# A nanobody interface on the kinase ULK2

## The starting design

The starting design was a 120-residue nanobody (VHH) set against the serine/threonine-protein kinase ULK2. All structures here were computed, and every statement about binding is a prediction from the modeled interface rather than a measurement.

Target sequence: MEVVGDFEYSKRDLVGHGAFAVVFRGRHRQKTDWEVAIKSINKKNLSKSQILLGKEIKILKELQHENIVALYDVQELPNSVFLVMEYCNGGDLADYLQAKGTLSEDTIRVFLHQIAAAMWILHSKGIIRRDLKPQNILLSYANHRKSTGSDIRIKIGVIYVKCE

Starting nanobody: QVQLVESGGGLVQAGGSLRLSCAASGSSISGLVVGWYRQAPGKQREVVATSYLSGETFYADSVKGRFTISRDNDKNTVDLQMNNLKPEDTADYYCRARKFSSASSVYSYWGQGTQVTVSS

This is the structural model for those sequences.
Amino acid sequence: MEVVGDFEYSKRDLVGHGAFAVVFRGRHRQKTDWEVAIKSINKKNLSKSQILLGKEIKILKELQHENIVALYDVQELPNSVFLVMEYCNGGDLADYLQAKGTLSEDTIRVFLHQIAAAMWILHSKGIIRRDLKPQNILLSYANHRKSTGSDIRIKIGVIYVKCE
Amino acid sequence: QVQLVESGGGLVQAGGSLRLSCAASGSSISGLVVGWYRQAPGKQREVVATSYLSGETFYADSVKGRFTISRDNDKNTVDLQMNNLKPEDTADYYCRARKFSSASSVYSYWGQGTQVTVSS
């Protein structure tokens, strides 16, 4: 187990990666049923991404919204910066759409309302999302019991804008 | 930088209540991970309660349901309401704050502590 402050993860629990970061599923070390996402950012890439990372952290550390992935903690280790974030247990919207095929009109309305709410609050905080797509939209089941799509909460992370 | 001053400690009968307060200066508490720790004589310092960014909280099992951590943004304080106190809650209580500046720098700050004694 790798230790990140009050949290821990296994390197085998990789749940995502990108150009600047890898994401692990982790947990609180003393409340082990509290799952988190731990985003690990390699410091040798920080100079290329430092402005965008700083903006992400600044916005997230004070923002509380049901459709935005929560930030719990930030930790610095010798080679990495870690963001400890809300774990979304439903995967991404792209996988959900592929698995379901056809969504009911009610489910579409609930999803679009939540996406719009998240986009509005991010925009009001000065965050511009150029690449919002189903692969970047996460899902969380707030209830352990299965139900309609209205039991699924949309979660949008603050994904920094790529310049290419 | 961030300076922390605890208050509210004292002597209380078992079953009683106390409210500890930690006044922060040098930074707003809304951007900090804040918490309360305690150390009984001859024991290691242990976490009591933590308030993470976005408002999520952790409580040690020994205090869960009896203690409540809260923030007061107007007073820039972090409080610990302690109810149904027990003799085993006797300890020095410390406030801790962690602040990150820029993208990668994280700093840790401790208060001087306040003593809580719970008599039977």

Numbering runs sequentially along each chain and follows no antibody scheme.

CDR2 supplied much of the contact. Its Tyr52 lay against the target's Asp6, Phe7, Trp34 and Tyr72 and hydrogen-bonded to Asp6 and His28, while binder Leu53 paired backbones with target Tyr72. Binder Phe58 covered the target's His28, Gln30 and Lys31. In CDR3, Arg98 formed a salt bridge with target Asp73, and Phe100 rested on target Ile57 and Val74. From CDR1, Val33 touched target Asp73 and Ser30 hydrogen-bonded to target Glu62.

Each design added swaps to the template, meaning the best design up to that point.

## Contact positions in CDR2 and CDR3

The first design combined F58L, R98K and F100L. Versus the template, it was predicted to be by far the weaker binder. No reliable pose emerged, so its contacts could not be read. Both leucines gave up flat aromatic surface, and lysine offers fewer hydrogen bonds than the arginine that had engaged target Asp73 and Val74. Any of these could have mattered.

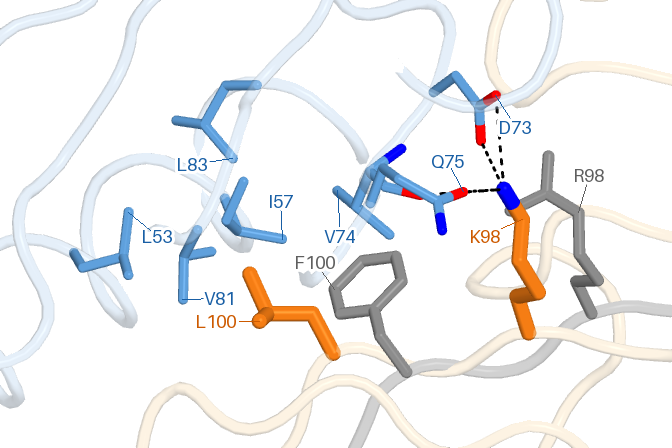
F100L and R98K near target Ile57, Asp73 and Val74, with old side chains in gray, new ones in orange and target residues in blue. Only one of the repeated predictions is pictured each time, with dashes for its possible hydrogen bonds; only those that persist from model to model count as bonds in the text.

Next came G31F, L53I, G55A and F100L. As far as modeled binding went, the set was highly detrimental, and the nanobody found no dependable placement. Binder Gly31 and Gly55 had only grazed target Lys61 and Gln64, respectively, and side chains there may have caused crowding. Isoleucine also branches closer to the backbone than leucine, possibly disturbing the pairing with target Tyr72.

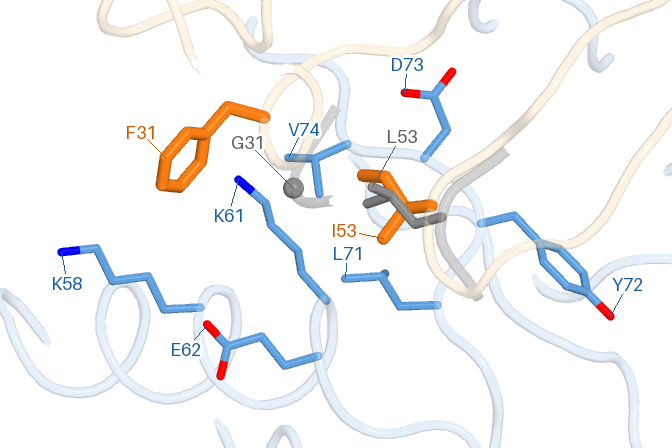
L53I and G31F beside target Lys61, Glu62, Leu71 and Tyr72.

E56L, A103Y and S104Y together seemed, in the model, to diminish affinity sharply. Binder Glu56 had lain on target Trp34 and Tyr72, while the small CDR3 residues had skimmed the target around Gln50 and Val81. Two neighboring tyrosines may have been too bulky, but the pose was too uncertain to tell.

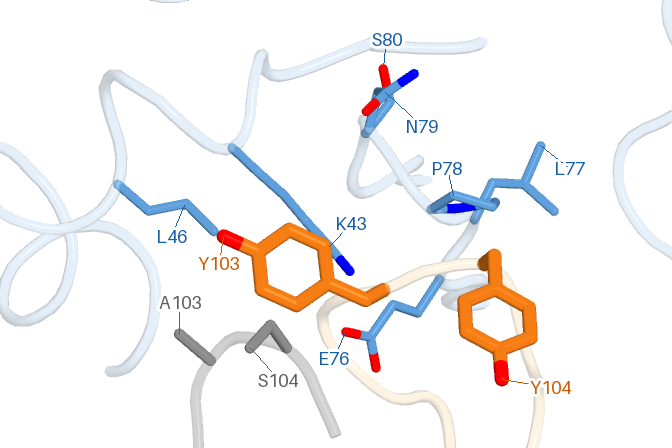
S104Y and A103Y, overlaid on the template's pose, near target Leu46, Glu76 and Leu77.

Relative to the template, Y52W, S54I, E56Q and S105T made the predicted interaction much weaker. The pose was again unresolved. Tryptophan is larger than tyrosine and lacks the hydroxyl suited to target Asp6 and His28. Isoleucine likewise removed the hydroxyl with which binder Ser54 had reached the backbone of target Leu71.

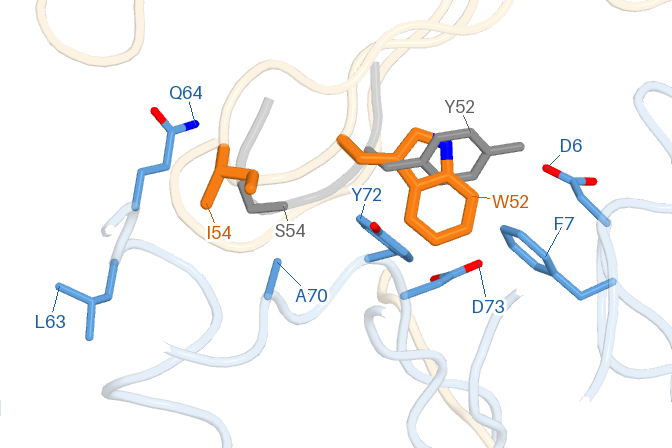
Y52W and S54I, overlaid on the template's pose, among target Asp6, Phe7, Gln64 and Tyr72.

Following R98L, F100M and S104K, the nanobody was expected to bind far less tightly. The design removed the charge facing target Asp73, replaced the ring on target Ile57 and Val74 with a flexible chain, and added a charge near target Val81. Without a trustworthy pose, these effects could not be separated.

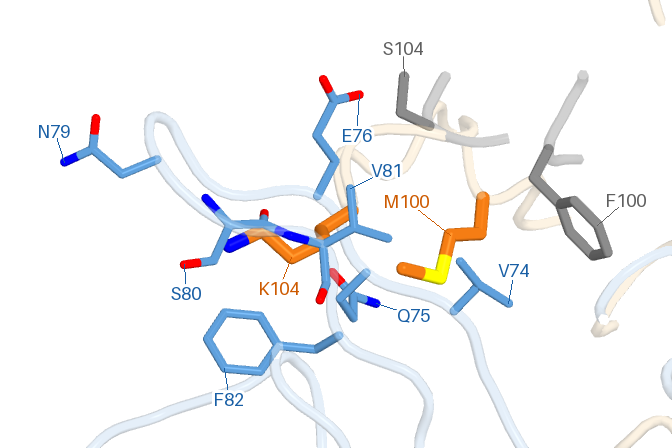
F100M and S104K, overlaid on the template's pose, near target Val74, Glu76 and Val81.

## The CDR3 tip and the CDR2 flank

The design with E56K and S102P was predicted to be a stronger binder than the template. Binder Lys56 lay on target Trp34 and Tyr72, as the glutamate had, and a long, positively charged side chain generally suits aromatic faces. Binder Ser102 had made no lasting contact, whereas Pro102 settled against Gly54 in a target helix and may have stiffened the loop. Neither swap was tested alone, and both entered the template.

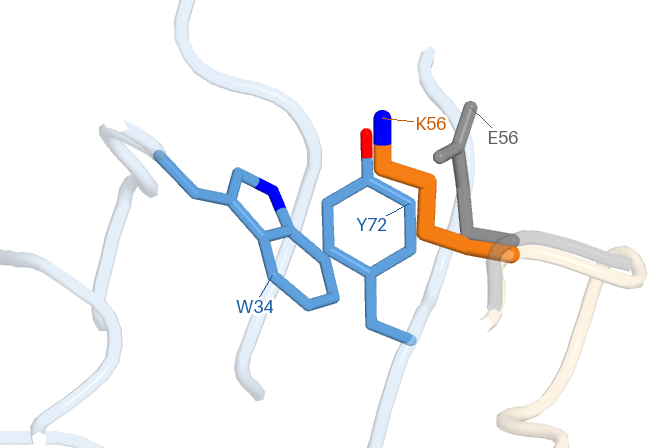
E56K beside target Trp34 and Tyr72.

For predicted binding, G31S, S104L and V106T were beneficial. Binder Ser104 had only brushed target Glu76, but Leu104 reached the target's Gln50, Leu53 and Val81, a largely nonpolar patch suited to leucine. Binder Thr106 kept the valine's contact with target Gln75 and added a hydrogen bond from its backbone to target Glu76. Binder Ser31 stayed in light contact with target Lys61, to which Phe100 gained a backbone hydrogen bond. The extra packing and bonding plausibly worked together, and all three swaps were kept.

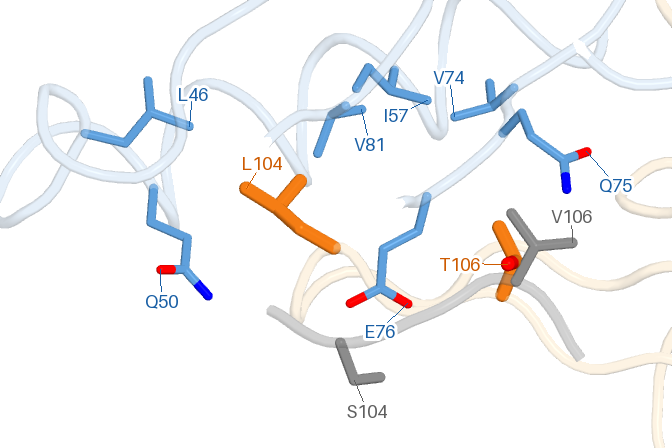
S104L and V106T, with the previous binder overlaid on the new pose, near target Gln50, Gln75, Glu76 and Val81.

F58L with F100H appeared to cut computed affinity severely. Binder Leu58 traded target Gln30 for Trp34, and binder Tyr52 stopped packing against target His28. Binder His100 made new hydrogen bonds to target Asp73 and the Val74 backbone but lost the phenylalanine's contact with target Ile57 and Val81. The polar bonds apparently did not repay the lost packing, though either swap could have been responsible.

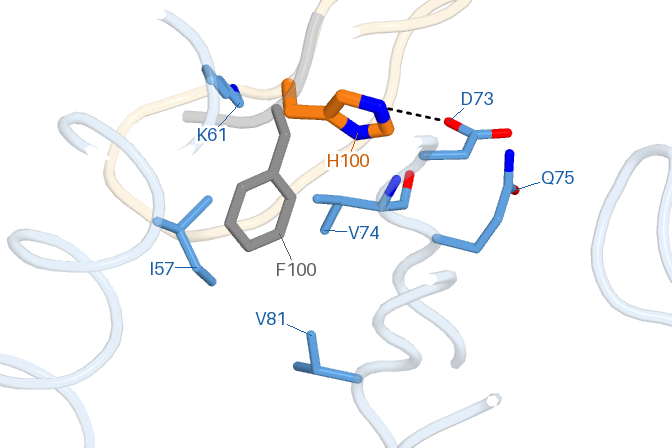
F100H among target Ile57, Lys61, Asp73, Val74 and Val81.

## The CDR2 turn and the base of CDR3

S28T and S54G made the modeled interaction neither stronger nor weaker. Binder Thr28 came just within reach of target Glu62. Binder Gly54 lost the serine's hydrogen bond to the target Leu71 backbone, while binder Tyr52 picked up contact with target Asp73. The serine hydroxyl therefore looked dispensable, and the template stayed as it was.

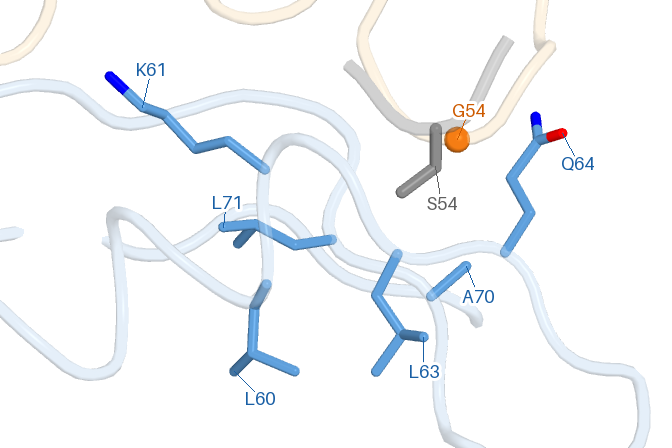
S54G near target Gln64, Ala70 and Leu71.

Following S28T, S54A, R98S and K99E, the nanobody was predicted to bind more tightly. Binder Ala54 gave up the bond to target Leu71 and hydrogen-bonded through its backbone to target Gln64. Binder Ser98 lost the salt bridge to target Asp73 and merely brushed Gln75. Binder Thr28 grazed target Glu62, and position 99 had no stable contact before or after. These contacts did not explain the gain, but they suggested that the salt bridge was not essential. All four swaps joined the template.

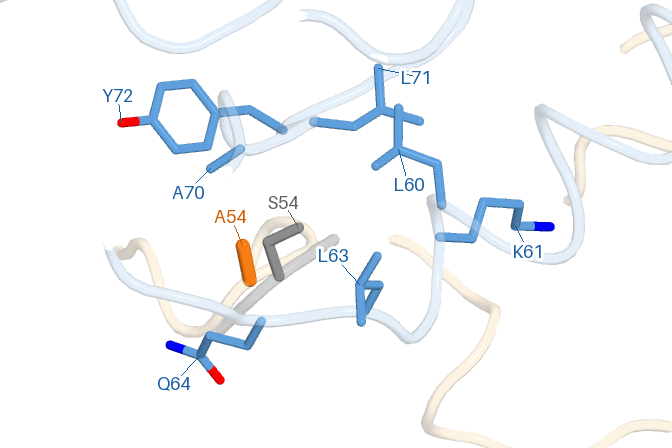
S54A beside target Gln64, Ala70, Leu71 and Tyr72.

The Y52L and G55P design was predicted to be a much weaker binder than the template. Of the tyrosine's broad contacts, binder Leu52 retained only target Trp34, and both hydrogen bonds disappeared. Binder Pro55 pressed on target Gln64. The nanobody seemed to shift: its framework residues Tyr37 and Val47 met target Asp6 and Gln30, while its Val33, Phe58 and Phe100 each lost an interaction. Losing the tyrosine was a likely cause, although proline may also have strained the turn.

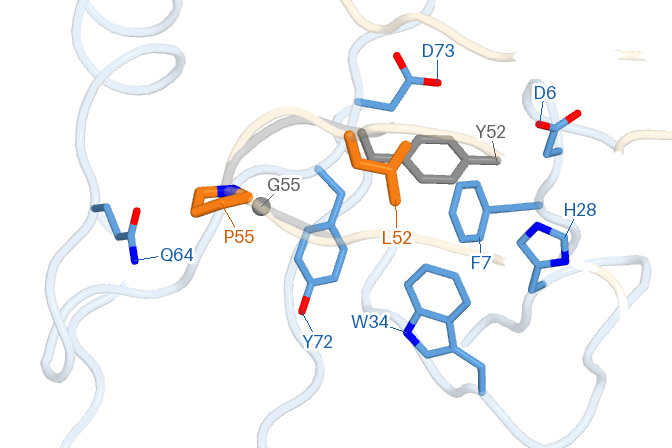
Y52L and G55P with target Asp6, His28, Trp34, Gln64 and Tyr72.

## Position 58 and the other loop contacts

As far as computed binding went, F58Y, P102S and S108T were neutral. Binder Tyr58 covered target His28, Gln30 and Lys31 just as phenylalanine had, suggesting that either ring served. Binder Ser102 still grazed target Gly54, Thr108 made no stable contact, and Leu104 slipped off the target's Leu53. The proline at 102 thus seemed optional, but the template was retained.

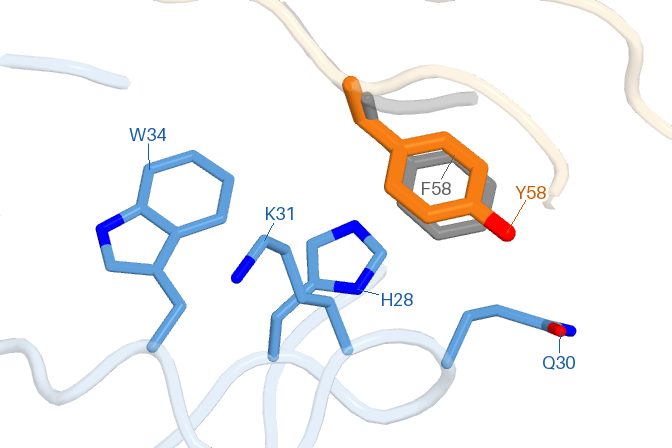
F58Y against target His28, Gln30, Lys31 and Trp34.

V33Y, K56F, F100I and L104R seemed to reduce modeled affinity drastically. No credible pose was obtained. The design put rings where binder Val33 had met target Asp73 and Lys56 had met target Trp34 and Tyr72. It also altered both hydrophobic residues contacting target Val81, removing the ring from one and placing a charge at the other, which may have undone the CDR3 packing.

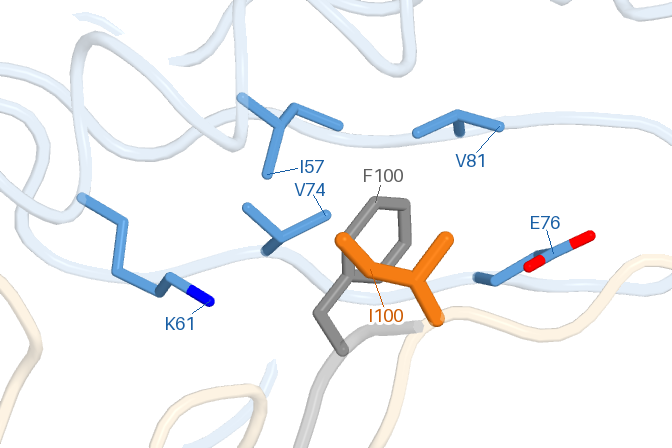
F100I among target Ile57, Lys61, Val74 and Val81.

Relative to the template, A54R, F58T and P102E weakened the predicted interaction. New contacts did form: binder Arg54 lay along target Gln64, Ala70 and Tyr72, and binder Glu102 made a salt bridge with the target's Lys58. However, the backbone hydrogen bond to target Gln64 was gone, and binder Thr58 touched target Trp34 in place of Gln30. Those losses may have outweighed a salt bridge, which is often worth little at an exposed edge.

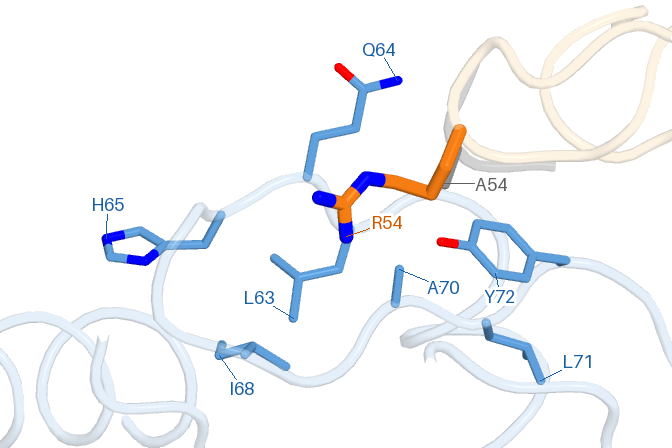
A54R near target Gln64, Ala70 and Tyr72.

With A54P, G55L and F58M, the nanobody was expected to bind much less tightly. Binder Pro54 and Leu55 both leaned on target Gln64, but the backbone hydrogen bond was lost, perhaps because proline lacks an amide hydrogen or reshaped the turn. Binder Met58 no longer reached target Gln30. Elsewhere, binder Leu53 left target Leu71 and binder Thr106 lost its backbone bond to target Glu76, hinting at a wider shift.

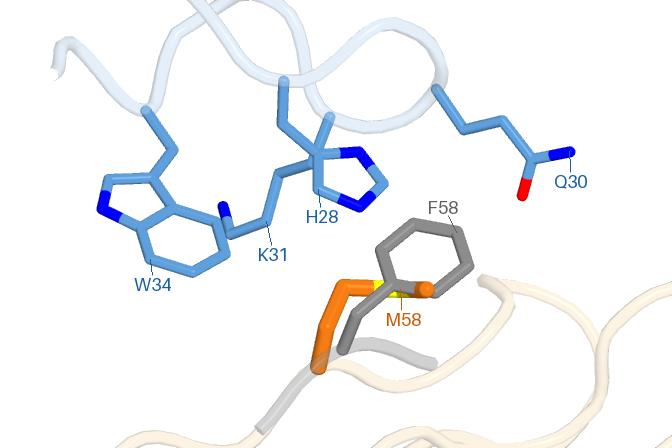
F58M beside target His28, Gln30, Lys31 and Trp34.

## The final interface

The best design carried S28T, G31S, S54A, E56K, R98S, K99E, S102P, S104L and V106T. Its modeled interface was confident, and it was predicted to bind far better than the start.

Final nanobody: QVQLVESGGGLVQAGGSLRLSCAASGSTISSLVVGWYRQAPGKQREVVATSYLAGKTFYADSVKGRFTISRDNDKNTVDLQMNNLKPEDTADYYCRASEFSPALSTYSYWGQGTQVTVSS

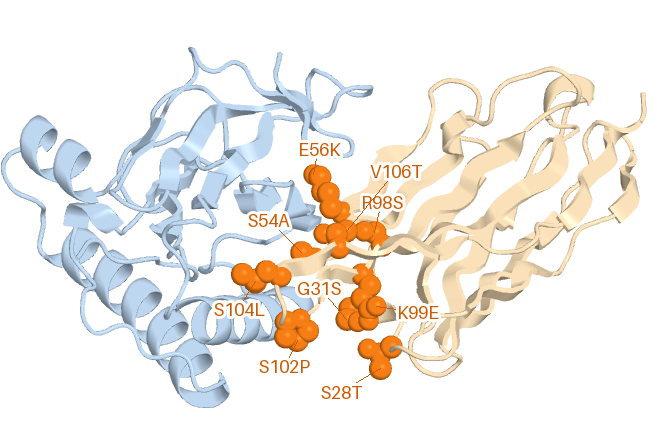
The whole final complex, with the target in pale blue, the binder in pale orange and side chains that differ from the start as orange spheres.

## What the target wants from a binder

Because swaps always came in groups, the preferences at single positions were inferences.

In CDR2, the predictions favored Tyr52, with its ring against target Phe7, Trp34 and Tyr72 and hydrogen bonds to Asp6 and His28. They also favored binder Leu53 paired with the target Tyr72 backbone, a small residue at 54 and glycine at 55. Lysine at 56 suited target Trp34 and Tyr72, and phenylalanine or tyrosine at 58 spanned target His28, Gln30 and Lys31.

In CDR3, they favored Phe100 and Leu104 on the hydrophobic surface formed by the target's Leu53, Ile57, Val74 and Val81, with binder Thr106 hydrogen-bonding to target Glu76. Small residues in CDR1, Ser31 and Val33, met target Lys61 and Asp73.

The predictions disfavored designs that replaced Tyr52 or Phe100, removed the ring at 58, enlarged the turn at 54 and 55, or put a positive charge at 104. Salt bridges appeared to matter less than preserving this packing and the backbone hydrogen bonds around it.